The target is a type 11 methyltransferase from Gammaproteobacteria. Its site combines a β-strand available for backbone pairing with a largely hydrophobic surface bordered by charged residues.

Target sequence: MTDGEGITYRCEDLQNLTLAANSCELVYSSLALHYLPDIAPLLATVYRALTPGGVLVFSAEHPIYTAPLQQGWRLDENGQKSWPVSHYQQEGERISNWFADGVKKQHRKLGSWINALVAAGLVIEHVDEWGPTAEQIAANPALDEEKERPMIFLLRARKPA

The starting design is an 81-residue minibinder: NFIEDAFKALEEFLDEDGDDDDIEDIIIRLVLERAEKLIDEVEDYRDIRRVLIIFSDPEGGAFYVEIYADEDGDIVHVSIR

Backbone model:
């Protein structure tokens, strides 16, 4: 629905998602989970909806990327970029201006992501801490800074058979 | 293959809403391609026939796409909510 009330309202809609049990073999979530204050309800809903042996694949912003309260590269004296990983231990709300000003998102530590999946009964099979290939950087040089830290991770997890 | 067709349809849906070539759009596309590879590496991926796709647009909300295929891998149902 297009009420224009903002991202917080949309995150609450995902927390209330209902799906029929055993209704799909694959759930793919694209860059959505990092907006939710609590991912456990959605993971439980996905677990119930997956058939036995079914898989969840998702992409989300990486904890290294979400950690700082003020996002931004730090430049050294030679102009080389580093990404400060400050406030990593302080989980909770962060503000981003990547797509639009003032977008609220959630920083979770790596352990919190892993433990939420384990608690939902999903078996983690693969984690991909995304970075561009050399060919992709050559085609789009603006991607070069993305080799310094993962902005996004992908994960595949399975509902046991 | 059904998974490739489903992800191509998702890419076309996402492109309708904006100018491509922004670095953000490029990254989103590359991540989607990587997700497809993770799914293609699943043993027995040909048994996947019912897919739910969840994506969020920070400006426009969350969307849910259900995609079903028949035994030959041909898409027979698409629903967007």
């Amino acid at each position: 629905m297009t009420d224009g009330e903002g991202i917080t309202y949309r995150c609450e809609d995902l927390q209330n998602l209902t799906l029929a049990a055993n209704s799909c073999e694959l759930v793919y979530s694209s860059l959505a989970l990092h907006y939710l204050p609590d991912i456990a309800p959605l993971l439980a809903t996905v677990y119930r909806a997956l058939t036995p042996g079914g898989v969840l694949v998702f992409s989300a912003e990486h904890p290294i990327y979400t950690a700082p309260l003020q996002q931004g590269w730090r430049l050294d004296e030679n102009g080389q970029k580093s990404w400060p990983v400050s406030h990593y231990q302080q989980e909770g709300e962060r503000i981003s201006n990547w797509f639009a000003d003032g977008v609220k998102k959630q920083h979770r530590k790596l352990g919190s992501w892993i433990n939420a999946l384990v608690a939902a009964g999903l078996v983690i099979e693969h984690v991909d801490e995304w970075g561009p290939t050399a060919e992709q950087i050559a085609a789009n040089p603006a991607l070069d800074e993305e080799k310094e830290r993962p902005m996004i991770f992908l994960l595949r997890a399975r509902k046991p058979a | 293959n059904f998974i490739e067709d489903a992800f191509k349809a998702l890419e076309e849906f996402l492109d309708e809403d904006g100018d491509d070539d922004d670095i953000e759009d490029i990254i989103i596309r590359l991540v989607l391609e990587r997700a497809e590879k993770l799914i293609d590496e699943v043993e027995d991926y040909r048994d996947i026939r019912r897919v739910l796709i969840i994506f969020s647009d920070p400006e426009g909300g969350a969307f849910y796409v259900e995609i079903y295929a028949d035994e030959d891998g041909d898409i027979v149902h698409v629903s967007i909510r």

The binder's first strand pairs with target L26, Y28 and S30, while its second helix lies across target W130, I152 and L154. Residues belong to the binder unless marked as the target's. All structures and effects on binding are a prediction model's estimates, and none has been measured.

Round 1 applies I27R/A35G/R46I/S56A to the starting design. I27 rests against target W130, L143 and E146, A35 against target Y28, and S56 against target A32 and Y35; R46 has no stable partner. Predicted affinity rises, and all four replacements are carried forward. R27 still lies along target W130, reaches target M151 and I152, and forms a salt bridge with target E146. I46 meets target E25 and V55, A56 keeps serine's contacts, and G35 makes only faint ones. Arginine plausibly suits a hydrophobic patch with an acidic edge, though its contribution is not isolated.

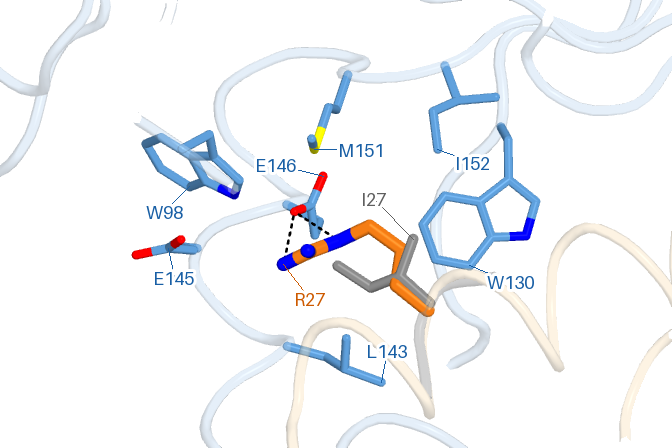
I27R near target W130, E146, M151 and I152, with the old side chain gray, the new one orange and target residues blue. These views use one predicted model apiece and draw its polar contacts as dashes; the text follows the consensus of the predictions, so the two can differ.

Round 2 tries I26L/R34K/R50I/E66K. In the helix, I26 touches target N140 and R34 pairs with target D128. In the sheet, R50 forms a salt bridge with target E25 and E66 grazes target L19. The variant scores far below the best design so far. The binder shifts, and although K34 keeps its salt bridge, I50 cannot make one. That loss may matter, even though R49 now pairs with target E25.

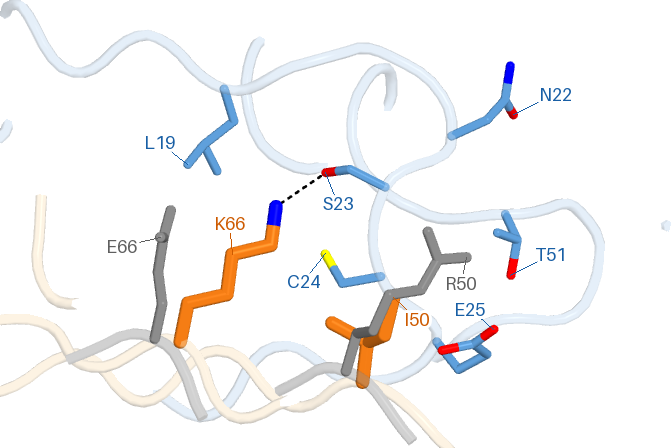
R50I and E66K near target L19, S23, C24 and E25.

Round 3 makes R50L/L52Y/G60A/R81V. Along the strand from R50, L52 contacts target L19 and V27; G60 bonds to the backbone of target C11, and R81 is free. Predicted affinity falls sharply. Y52 keeps its neighbors, but the binder moves, position 50 loses its salt bridge and its backbone bond to target L26, and A60 leaves target C11. Poorer backbone pairing is a likely contributor.

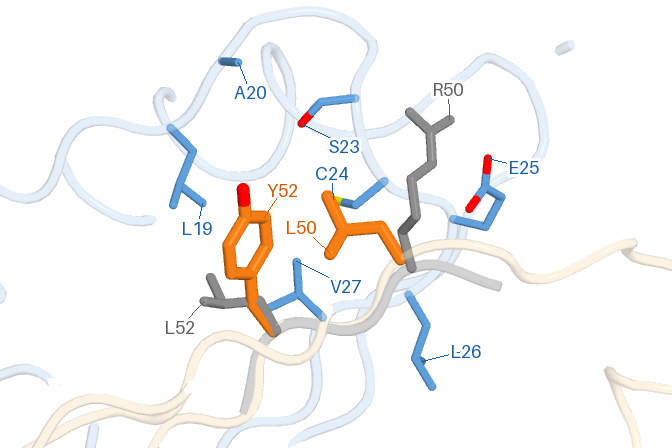
R50L and L52Y near target L19, C24, E25 and V27.

Round 4 introduces E41D/V42L late in the second helix, where both old residues engage target R156, E41 through a salt bridge. Predicted affinity is essentially unchanged, and the pair is not kept. D41 preserves the bridge and L42 reaches target V55, but I46 loses that same contact, so gains and losses may cancel.

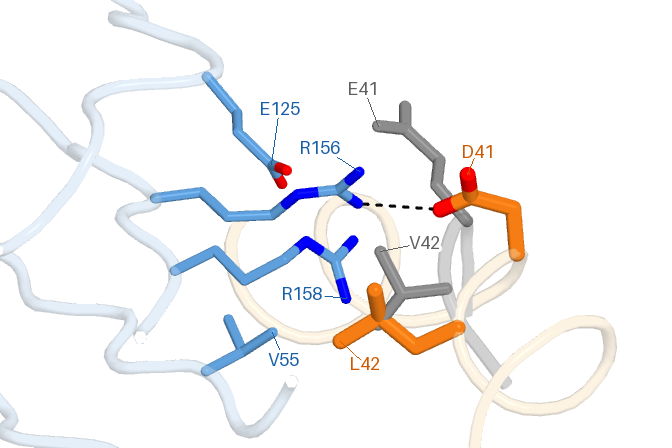
E41D and V42L near target V55 and R156.

Round 5 tests V42S/D47E/A62I/I75L. V42 leans on target R156, D47 brushes target E25, A62 sits against target L14, and I75 has no partner. The combination is computed to be unfavorable. S42 makes only glancing contacts, while I62 still meets target L14. Lost packing at 42 or added bulk at 62 could be responsible.

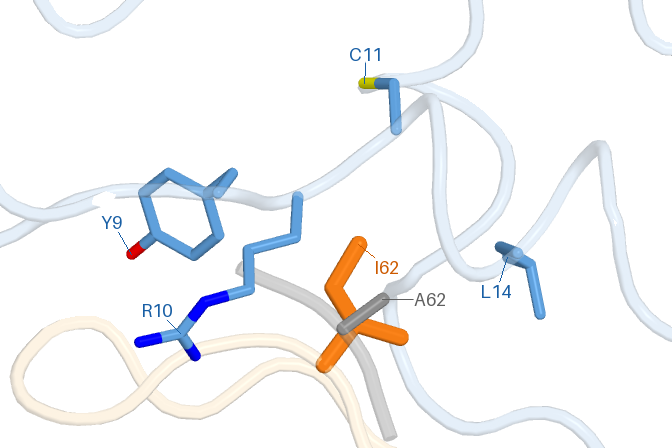
A62I near target Y9, C11 and L14.

Round 6 makes L10A/Y45T, in the first and second helices, where neither residue has a lasting target contact. The result is expected to be a stronger binder and becomes the best design so far. T45 forms a hydrogen bond with target R158, neighboring I46 moves from target V55 to target G53, and A10 remains unengaged. The short hydroxyl side chain probably fits where tyrosine does not, although L10A may also contribute.

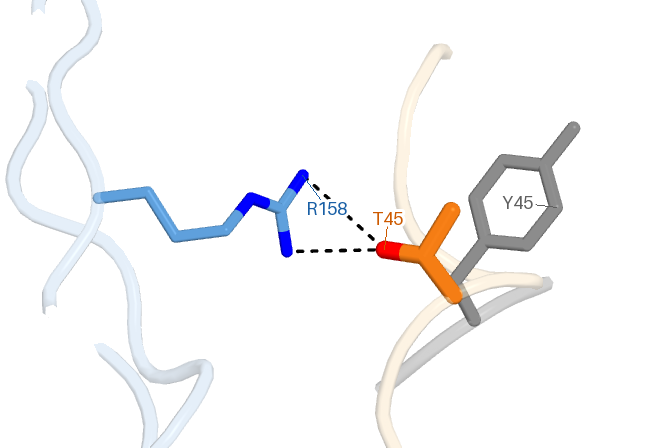
Y45T beside target R158.

Round 7 tries E16I/I46N/I48A/G61D. The two loop isoleucines together cover target E25, L26 and G53; G61 skims target Y9 and C11, and E16 is free. Predicted affinity falls steeply. N46 disengages and A48 hardly reaches target E25. The T45 hydrogen bond and the R50 backbone bond to target L26 also disappear, suggesting that loop packing supports the contacts on either side.

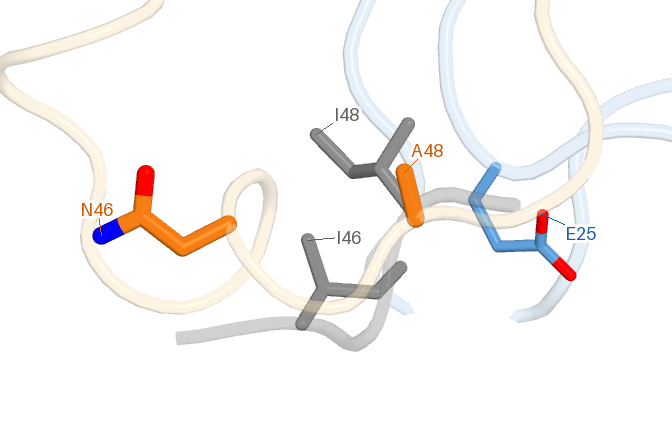
I46N and I48A near target E25, with the old binder overlaid on the new pose.

Round 8 brings V31Y/L38E/I39Y/R81W. V31 nestles among target W130, I152 and L154, L38 and I39 both contact target V57, and R81 grazes target Y9. This is expected to be a much weaker binder. Y31 reaches target W98, while R27 loses its packing against target W130, M151 and I152. E38 pairs with target R156 but lies near the like-charged target D128. Crowding and repulsion are both plausible costs.

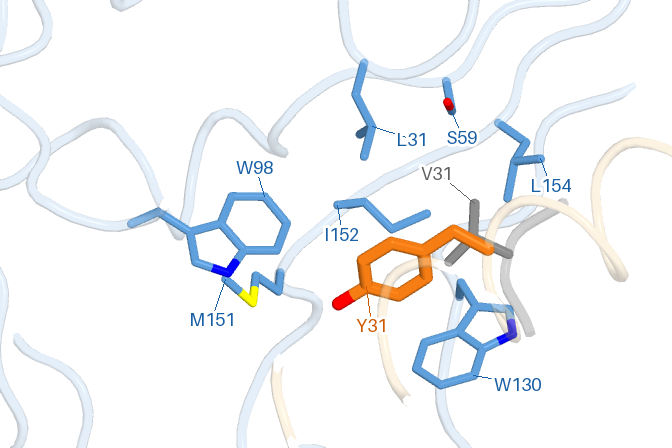
V31Y among target W98, W130, I152 and L154.

Round 9 applies L14I/T45V/A56L/R81M. T45 bonds to target R158 and A56 fits against target A32 and Y35, while binder L14 and R81 make little or no contact. The variant scores below the best design so far. Valine resembles threonine in shape but lacks its hydroxyl, so the hydrogen bond is lost, a likely cause. L56 keeps alanine's partners, though its bulk may also count.

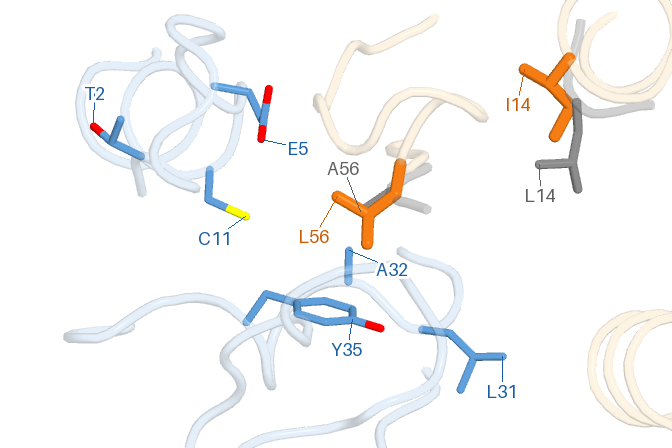
A56L and L14I, with target C11, A32 and Y35.

Round 10 tests L32R/I54V. L32 lies against target Y28; I54 contacts target L14 and S29 and pairs through its backbone with target Y28 and S30. Predicted affinity falls. R32 makes only light contact, and V54 keeps its side-chain partners but loses the bond to target S30. The original hydrophobic residues probably seat this region better.

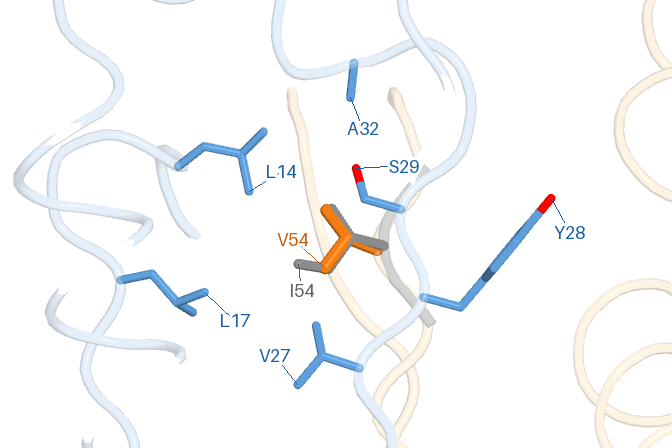
I54V near target L14, Y28 and S29.

Round 11 makes F13M/V31Y/D57M/R81M. Only V31 is firmly engaged, beside target W130; D57 brushes target Y35. The set is computed to be strongly unfavorable. Y31 gains a hydrogen bond to target E146, but R27 again loses target W130 and I152. The echo of round 8 suggests that tyrosine displaces the arginine one helical turn away.

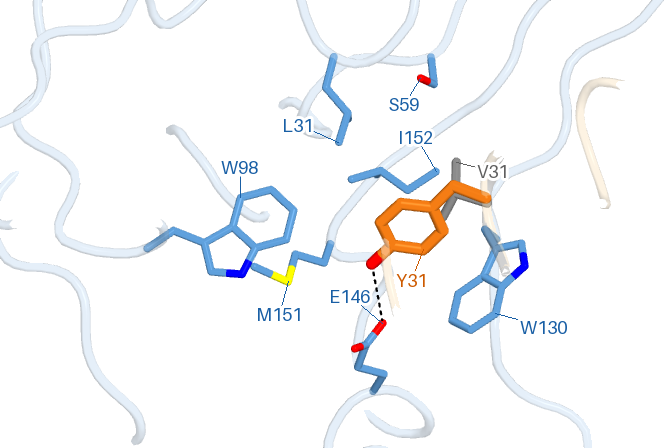
V31Y among target W98, W130, E146 and I152.

Round 12 introduces R34K/I48K. R34 contacts target D128, W130 and L154, and I48 covers target E25 and L26. The design scores far below the best design so far. K34 retains arginine's partners, whereas K48 detaches, I46 loses its packing and R49 loses a backbone hydrogen bond to target E25. As in round 7, the loosened loop is the likelier explanation.

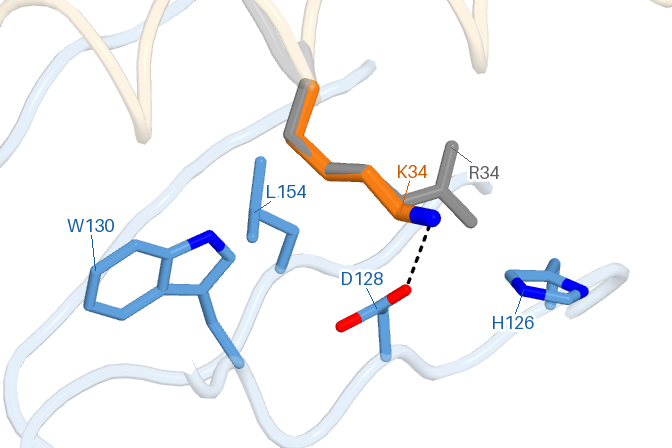
R34K near target D128, W130 and L154.

Round 13 tries E24A/A62I. E24 lightly touches target W98, and A62, in the second strand, meets target L14. A weaker binder is expected. A24 settles against target W98, but the pose changes, I62 moves to target L17, L36 and L42, and the T45 hydrogen bond breaks. Isoleucine may be awkward to accommodate here, although it stays on target L14 in round 5.

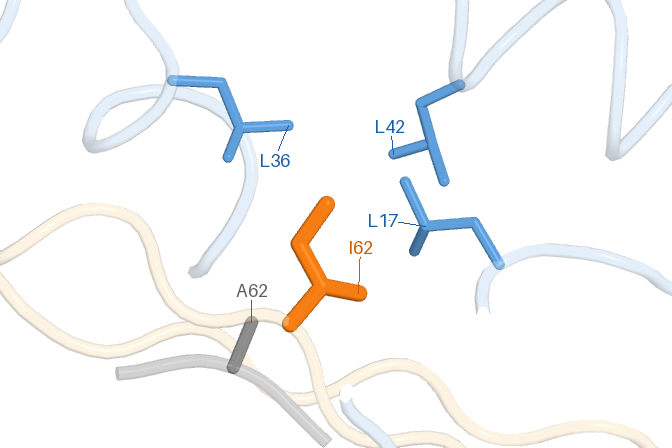
A62I near target L17, L36 and L42, with the old binder overlaid on the new pose.

Round 14 applies I23L/R34A/G61N/A62I. I23 contacts target A142 and L143, R34 pairs with target D128, G61 skims target Y9 and C11, and A62 meets target L14. Predicted affinity falls. L23 keeps its partners, A34 gives up the salt bridge and N61 is unengaged. The binder again shifts, placing I62 on target L36 and L42 and breaking the T45 bond, which points tentatively to the shared A62I.

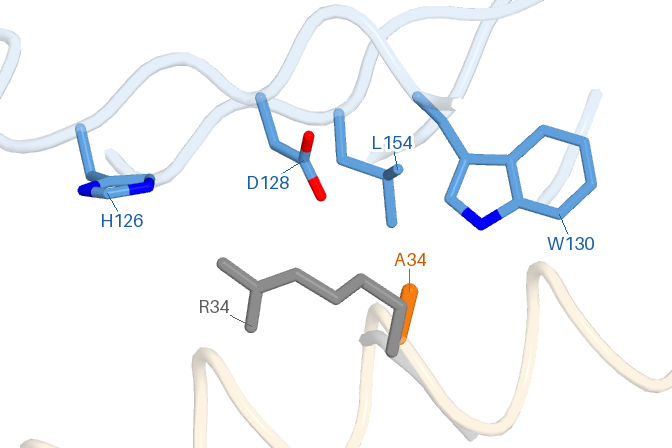
R34A near target D128, W130 and L154.

Round 15 tests A56Q/R81E. A56 sits against target A32 and Y35, and R81 grazes target Y9. The pair is computed to be highly unfavorable. E81 gains a salt bridge with target R10, but Q56 loses target A32. A long polar side chain probably fits this spot poorly.

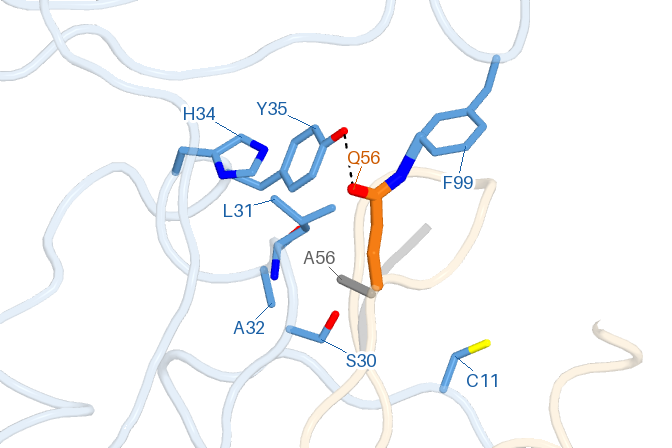
A56Q near target A32, Y35 and F99.

The best design overall comes from round 6 and carries L10A/I27R/A35G/Y45T/R46I/S56A. Its predicted affinity is far above that of the start, and its interface is modelled with confidence.

Final sequence: NFIEDAFKAAEEFLDEDGDDDDIEDIRIRLVLERGEKLIDEVEDTIDIRRVLIIFADPEGGAFYVEIYADEDGDIVHVSIR

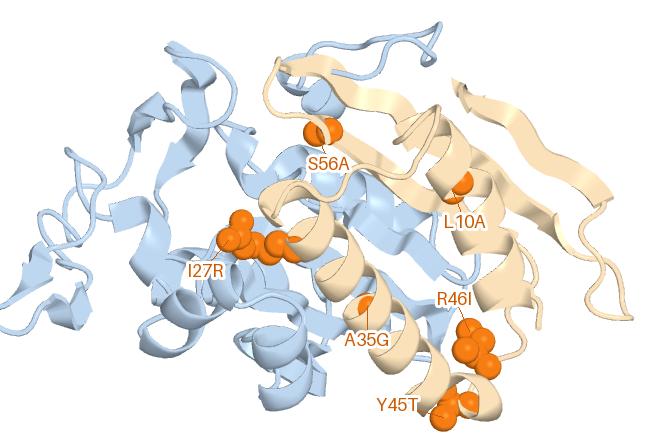
The final complex, with the target pale blue, the binder pale orange and side chains that differ from the start as orange spheres.

Because replacements come in groups, preferences at single positions are inferences. The predictions favor a strand paired with the target backbone through R50, L52 and I54, with R50 also bridging to target E25. They favor a helix with aliphatic V31, L32, L38 and I39, bordered by complementary charges: R27 for target E146, R34 for target D128 and an acid at 41 for target R156. Between helix and strand, they favor a short hydroxyl side chain at 45 for target R158 and hydrophobic residues at 46 and 48. Alanine appears to suit 56 and 62. The predictions argue against larger side chains at those two positions, tyrosine at 31, charges at 32 or 38, aliphatic replacements for R50, and small or polar residues in place of the loop isoleucines.